# Side-chain recognition on a bacterial laminin G domain

An exposed strand edge offers backbone hydrogen bonds, while the helices and loops beside it mix oily side chains with polar groups that give up water reluctantly. This site on a bacterial laminin G domain-containing protein asked a 64-residue minibinder to match both kinds of surface. Every structure and binding outcome here was computed, not measured.

Target sequence: MVEDNSGKKVIAVDGRSWLRGQPSGSLAEKARSIYGARNEEFIDNVKAWAYFPYAVAKDVDDFHDGEIGVWFKIVAGQLDECAGILFNLKPNGDYLTVRFNGMEDNVVLWTFNKGVRKFVKRGSENVPLQKNTWHNLQISVHGTSLQAALDGKHLLDYTLGEPVSGKIGLWSKTDSVIYFNDFTVSR

Starting binder: GFSFYLVYATGVDLEEKDGKVYAKAKIYVYDADNVDKPVKVYDVTIIYDLNGNYLAIEVEELEL

The two are predicted to dock like this:
């Protein structure tokens, strides 16, 4: 917990400490010697499981249907400025995330399965947001129907291949510093 | 309100041995209310073949 500039206590996901975990030049050389031209694909797979910090809600063991919302503030980030809702978190570490990227100004749904991140769906338009201000991200899940909204603007509809289940939480990326507040779940 | 665990990975490195590639990292879990000390630490290894295909994952919880 940290205090924001209004003195309210918020949850911070501060990725700056993860900069020590960045792939070294030695890692890149090792990957190139083993995989040749495919070394970049391999490095991307390693990044997909190693550089996405997340938070898991302690008190929700299994979310199937309903609404998940959170307020977020982009405080810092040189490589990335990402804030997301994580859901469908399985015991093996597989999950879904709907995230906003403050450098790309988009909302995107991603899957993460067995250490591989795959693009699923981009929101219908880009929405630039002011940094260091509070914004709302919300998802709605009913059966296989997923919807997402940013600051009340409906941006994403997607039909999942199966219903969701599992843990939920918050998501970020690399060196992003994101404050989160008012995480809500309703069913 | 909700309470959270924070999950972070650090120290990613590679080792090639006996036709396999071992991608190793430490994963730290913190209570979001006390980020000065982790509540769990894991050694995680994801094993790939020489074509980059996922083969297996090994997880060892370390004593704090």
């Amino acid at each position: 917990m940290v205090e924001d500039n209004s003195g309210k206590k918020v949850i911070a996901v501060d990725g700056r400490s993860w900069l020590r975990g960045q792939p070294s030049g030695s890692l890149a050389e090792k990957a190139r010697s083993i995989y040749g031209a495919r070394n970049e694909e391999f490095i991307d797979n390693v990044k997909a499981w190693a550089y996405f910090p997340y938070a898991v809600a302690k008190d929700v063991d299994d979310f199937h249907d309903g609404e998940i919302g959170v307020w977020f503030k982009i405080v810092a980030g040189q490589l990335d400025e990402c804030a997301g809702i994580l859901f469908n978190l399985k015991p093996n570490g597989d999950y879904l995330t709907v995230r906003f990227n403050g450098m790309e100004d988009n909302v995107v749904l991603w899957t993460f399965n067995k250490g591989v991140r795959k693009f699923v769906k981009r929101g219908s338009e880009n929405v630039p947001l002011q940094k260091n201000t509070w914004h709302n991200l919300q998802i709605s899940v009913h059966g296989t129907s997923l919807q997402a909204a940013l600051d009340g603007k409906h941006l994403l509809d997607y039909t999942l291949g199966e219903p969701v289940s599992g843990k939920i939480g918050l998501w970020s990326k690399t060196d992003s510093v994101i404050y989160f507040n008012d995480f809500t779940v309703s069913r | 309100g909700f309470s959270f665990y924070l999950v972070y990975a650090t120290g990613v490195d590679l080792e090639e041995k006996d036709g396999k590639v071992y991608a190793k990292a430490k994963i730290y879990v913190y209570d979001a209310d006390n980020v000065d000390k982790p509540v769990k630490v894991y050694d995680v290894t994801i094993i790939y073949d020489l074509n980059g295909n996922y083969l297996a994952i090994e997880v060892e919880e370390l004593e704090l």

In the starting model, the binder's first strand paired with the backbone of target Tyr54, Val56 and Lys58, and its later strands lay against the target's helices. Each variant was compared with its parent, the best design up to that point.

## N51Y

N51Y, on inspection, did not move predicted binding. This binder loop residue hydrogen-bonded to target Arg38 through its backbone both before and after the change, which probably made the side chain unimportant. The parent was kept.

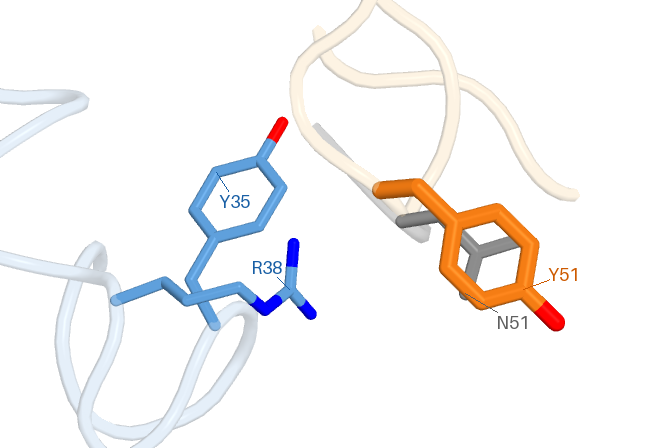
N51Y beside target Tyr35 and Arg38, with the old side chain gray, the new one orange and target residues blue. Dashes in these pictures mark polar contacts in a single prediction; the text counts only contacts that most of the models share.

## A23G

With A23G, the modelled complex stayed about as stable as before. Ala23, in the binder's third strand, had only grazed target Val46 and Trp49, and glycine still brushed Trp49. The methyl group apparently contributed little, though contacts elsewhere shifted. The change was not adopted.

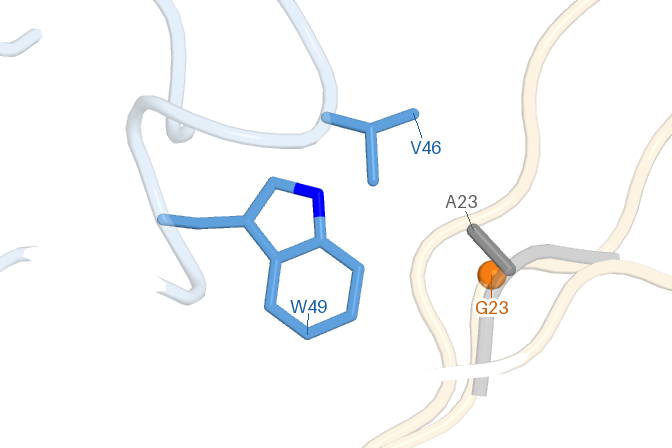
A23G with target Val46 and Trp49.

## F4Q

Carrying F4Q, the binder was predicted to be far weaker than its parent. Phe4, in the first strand, had nestled among target Ile11, Ala55, Val56, Ala57, Leu170 and Phe183. Glutamine occupied the same pocket but missed Phe183, and binder Tyr8 left target Trp18. Burying a polar amide among hydrocarbons probably carried a desolvation cost with little in return. Phenylalanine stayed.

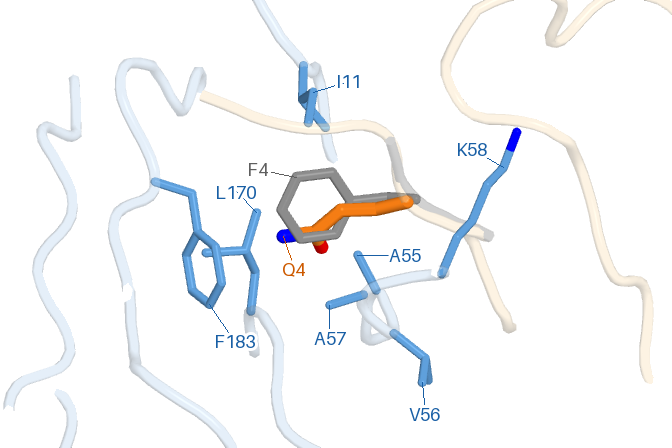
F4Q among target Ile11, Ala55, Val56, Ala57, Leu170 and Phe183.

## K24R and I46V

Checked in silico, K24R with I46V looked like a wash. In the binder's third strand, arginine skimmed target Trp49 as lysine had, and in the fourth, valine rested against the same indole as isoleucine had. Binder Val12 also reached target Leu27. Both changes conserved side-chain character, and neither was carried forward.

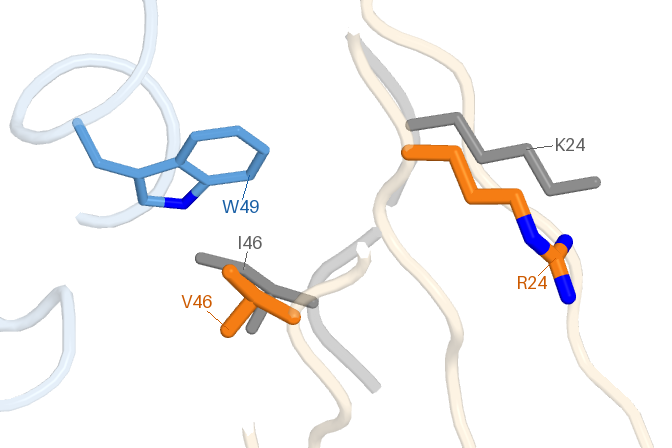
K24R and I46V around target Trp49.

## L14F

A look at L14F showed no real shift in predicted binding. Leu14, in the binder's second strand, lay against target Leu27, Lys30, Ala31 and Phe42. Phenylalanine kept these neighbours and the backbone hydrogen bond to Lys30, and extended to target Ile34 and Ile43, while binder Val12 lost target Val46. The helical patch seemed to accept a larger hydrophobe without rewarding it, and leucine remained.

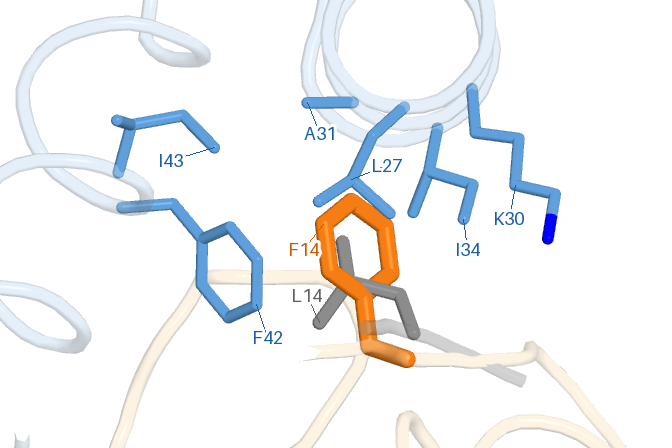
L14F against target Leu27, Lys30, Ala31, Ile34, Phe42 and Ile43.

## K37A

After K37A, the complex was computed to hold much as before. Neither lysine nor alanine made lasting contact with the target from this binder loop, so removing the charge had no evident interaction to disturb. The parent stood.

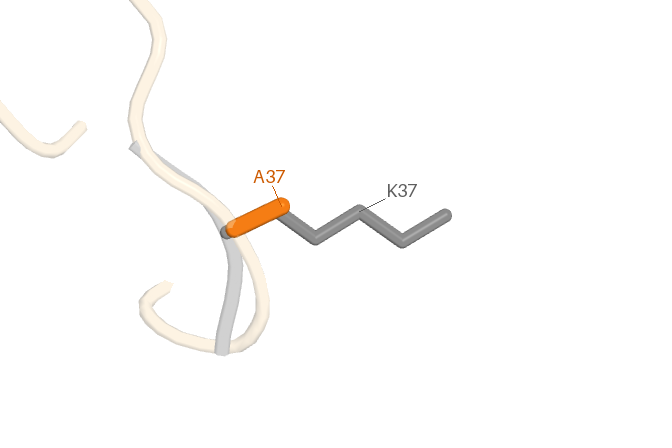
K37A, with no target residue near enough to be drawn.

## Y8M

Bearing Y8M, the binder was expected to bind much like its parent. Tyr8, in the first strand, had touched target Trp18 and Pro53, whereas methionine kept only Pro53. Binder Leu6 moved from target Ala55 to Val13, and binder Asp33 met target Met1. The aromatic ring appeared dispensable, but the change was not kept.

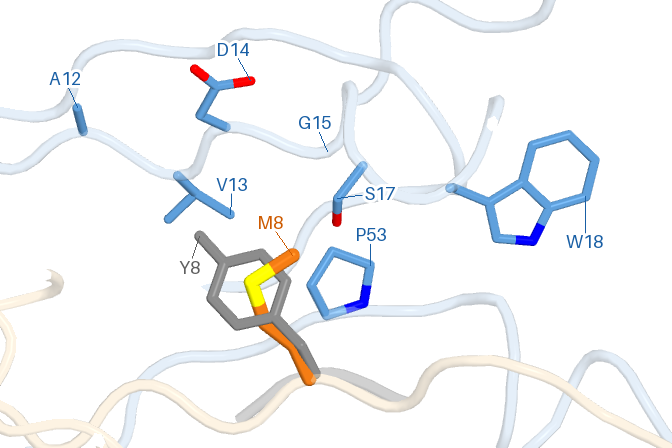
Y8M near target Val13, Asp14, Trp18 and Pro53.

## Y5W and I57R

When modelled, Y5W with I57R looked like an upgrade in binding. In the binder's first strand, tryptophan preserved tyrosine's backbone pairing with target Val56 and its contact with Lys58. In the fifth strand, Ile57 had lacked a regular partner, but arginine lay against target Asn92 and hydrogen-bonded to its backbone.

A long hydrogen-bond donor suits the exposed carbonyls of a loop, although a broader ring beside the target's lysine may also have helped. Neither change was tested alone, and both entered the new parent.

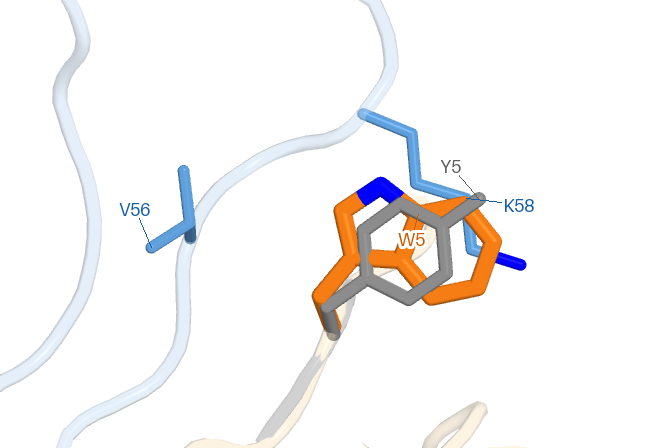
Y5W with target Val56 and Lys58.

## A9S and G11D

A9S with G11D, on examination, improved predicted binding. At the end of the binder's first strand, serine kept alanine's contact with target Ala50 and added a hydrogen bond to its backbone. In the following loop, where Gly11 had made no persistent contact, aspartate hydrogen-bonded to target Ser24 and Tyr51. Short polar side chains plausibly satisfied groups that the parent had left unpaired. The credit belonged to the pair, and both were carried forward.

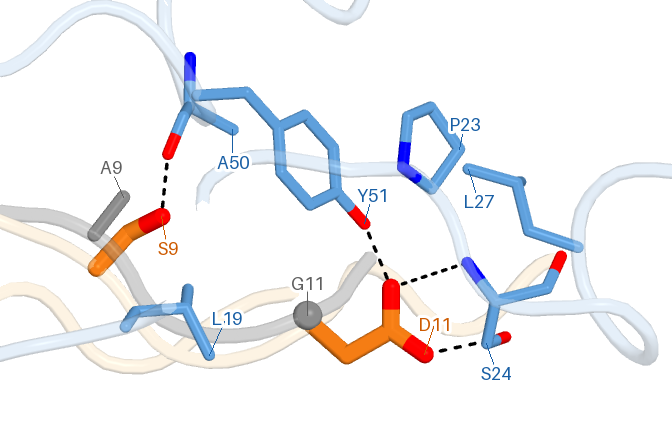
A9S and G11D near target Ser24, Ala50 and Tyr51.

## F2Y

With F2Y, the predicted strength of the complex was essentially unchanged. Phe2, in the binder's opening loop, covered target Val60, Phe183, Thr184 and Val185. Tyrosine retained all but Thr184, while binder Leu14 lost its backbone hydrogen bond to target Lys30. Either ring seemed adequate for this largely nonpolar surface, and phenylalanine was retained.

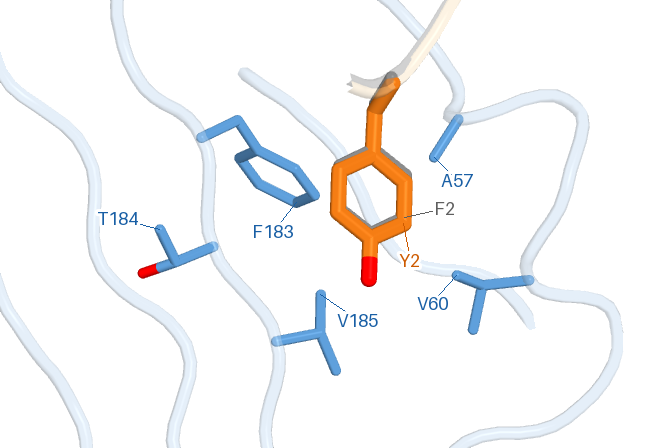
F2Y beside target Val60, Phe183, Thr184 and Val185.

## I27Y

Carrying I27Y, the binder was predicted to be stronger than its parent. Ile27, in the third strand, had scarcely reached target Trp49. Tyrosine settled against that residue and hydrogen-bonded to its backbone, suggesting that a longer aromatic side chain with a polar tip suited the gap.

Elsewhere, binder Ala25 lost target Trp49, binder Leu6 exchanged target Ala55 for Val13, and binder Tyr8 and Ala32 gained target Asp14 and Ile11, respectively. This variant became the parent.

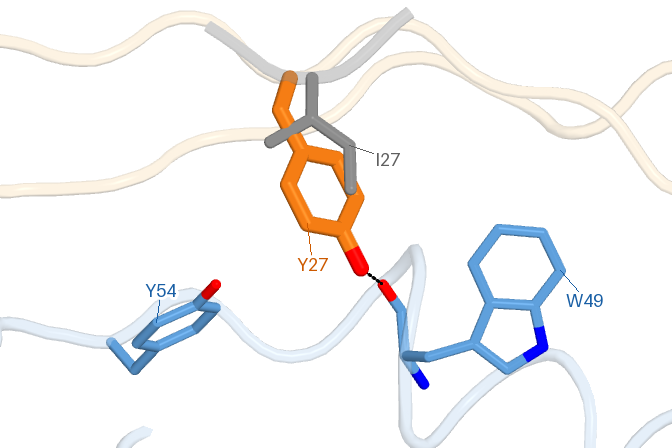
I27Y with target Trp49 and Tyr54.

## D11Y and L50F

Checked computationally, D11Y with L50F looked like a downgrade in binding. Both changes lay in binder loops. Tyr11 touched target Val46 and Tyr51 but lacked aspartate's hydrogen bond to Tyr51, and neighbouring binder Val12 lost its hold on both residues. Phe50 leaned on target Ile34, where leucine had only brushed Ile34 and Tyr35.

The bulky tyrosine may have unsettled its loop, despite a new hydrogen bond from binder Thr10 to target Gly21, but its effect was not isolated. The parent was kept.

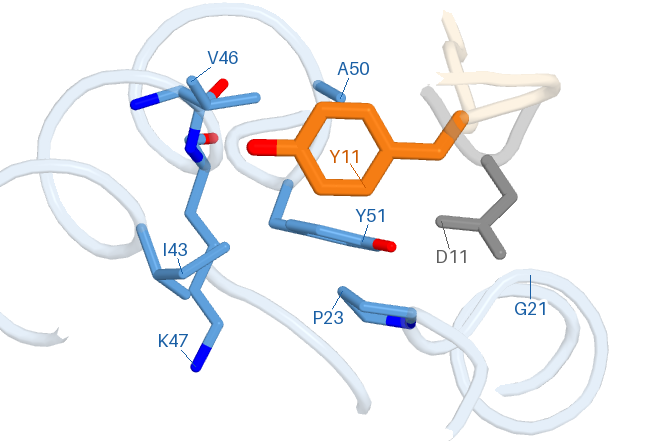
D11Y near target Gly21, Val46 and Tyr51.

## L14Q and Y54N

A look at L14Q with Y54N showed severely impaired binding in the prediction. Binder Gln14 touched target Leu27 and Val46 but gave up leucine's contacts with Lys30, Ala31 and Phe42, including the backbone hydrogen bond. In a binder loop, Asn54 replaced tyrosine's packing against target Lys114 with a hydrogen bond to its backbone. Binder Asp11 also parted from target Tyr51.

Since phenylalanine had been tolerated at position 14, lost hydrophobicity there was a plausible cause, though Y54N could have contributed. Both changes were discarded.

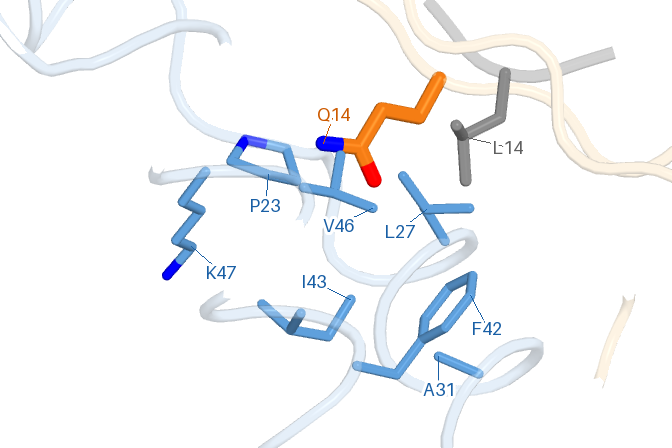
L14Q among target Leu27, Ala31, Phe42 and Val46.

## Y48W and Y54F

Owing to Y48W and Y54F, the modelled complex weakened. Tyr48, in the binder's fourth strand, had contacted target Phe42 and Gly115 while hydrogen-bonding to Trp49 and the Gly115 backbone. Tryptophan lay against target Phe42 and Val46 without those bonds, and the salt bridge from binder Asp13 to target Lys30 disappeared.

Binder Phe54 met target Lys114 as tyrosine had, so the missing hydroxyl at position 48 was the likelier, though unproven, cause. Neither change was adopted.

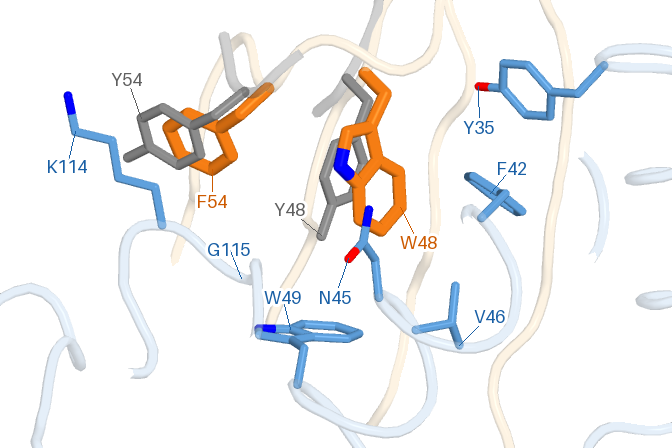
Y48W and Y54F with target Phe42, Val46, Trp49, Lys114 and Gly115.

## F4R and R57A

Bearing F4R and R57A, the binder was expected to be far weaker than its parent. It could not be placed reliably on the target, so no new contacts could explain the result. The changes removed binder Phe4 from its nonpolar pocket and took away the side chain of binder Arg57, which had bonded to the backbone of target Pro91 and Asn92. A charge probably suited that pocket poorly, in keeping with F4Q, but either loss could have mattered. The parent stood.

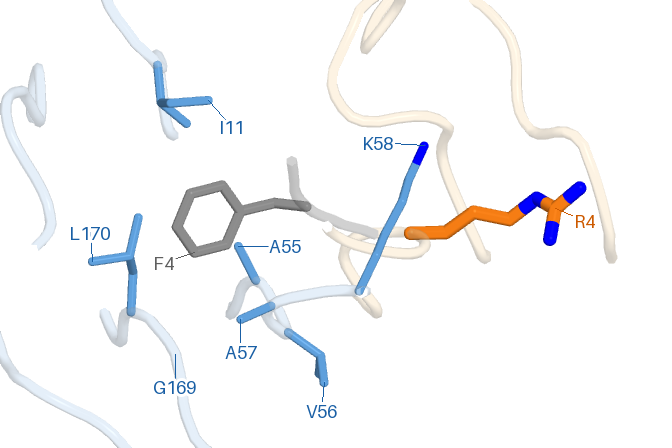
F4R, with the variant laid onto the earlier design's pose, among target Ile11, Ala55, Val56, Ala57 and Leu170.

## The resulting design

The best design carried Y5W, A9S, G11D, I27Y and I57R. It was predicted to bind far better than the starting binder, and its interface was modelled with confidence. Binder Asp11 still bonded to target Tyr51, although its link to target Ser24 and the hydrogen bond from binder Ser9 did not persist.

Final binder: GFSFWLVYSTDVDLEEKDGKVYAKAKYYVYDADNVDKPVKVYDVTIIYDLNGNYLAREVEELEL

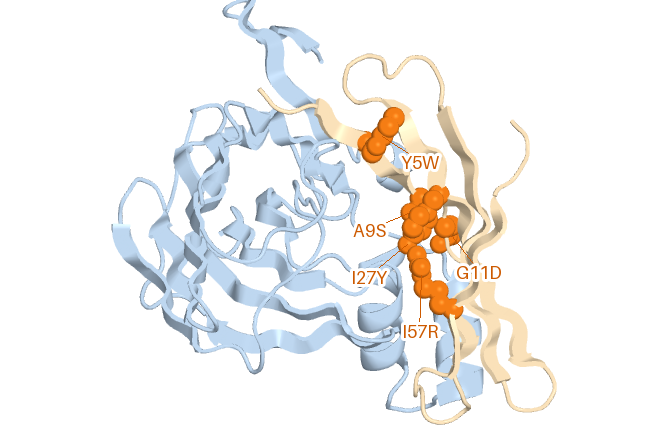
The whole final complex, with the target pale blue, the binder pale orange and side chains that differ from the start as orange spheres.

## What the target asked of a binder

The predictions favored a binder strand paired with target Tyr54 to Lys58, with phenylalanine at binder position 4 filling the adjoining pocket. Against the helices, they favored leucine or phenylalanine at binder position 14, and tyrosines at 27 and 48 that hydrogen-bonded to target Trp49. Around this core, they preferred binder Ser9 with Asp11 near target Ala50 and Tyr51, and binder Trp5 with Arg57, the arginine reaching the backbone of target Pro91 and Asn92.

Extra bulk at binder position 14 and the changes tried at 2, 8, 23, 24, 37, 46 and 51 brought no predicted gain. The clearest thing to avoid was a polar or charged side chain at position 4. On the evidence of paired changes, the predictions also disfavored glutamine at 14 and large rings that sacrificed the hydrogen bonds of binder Asp11 or Tyr48.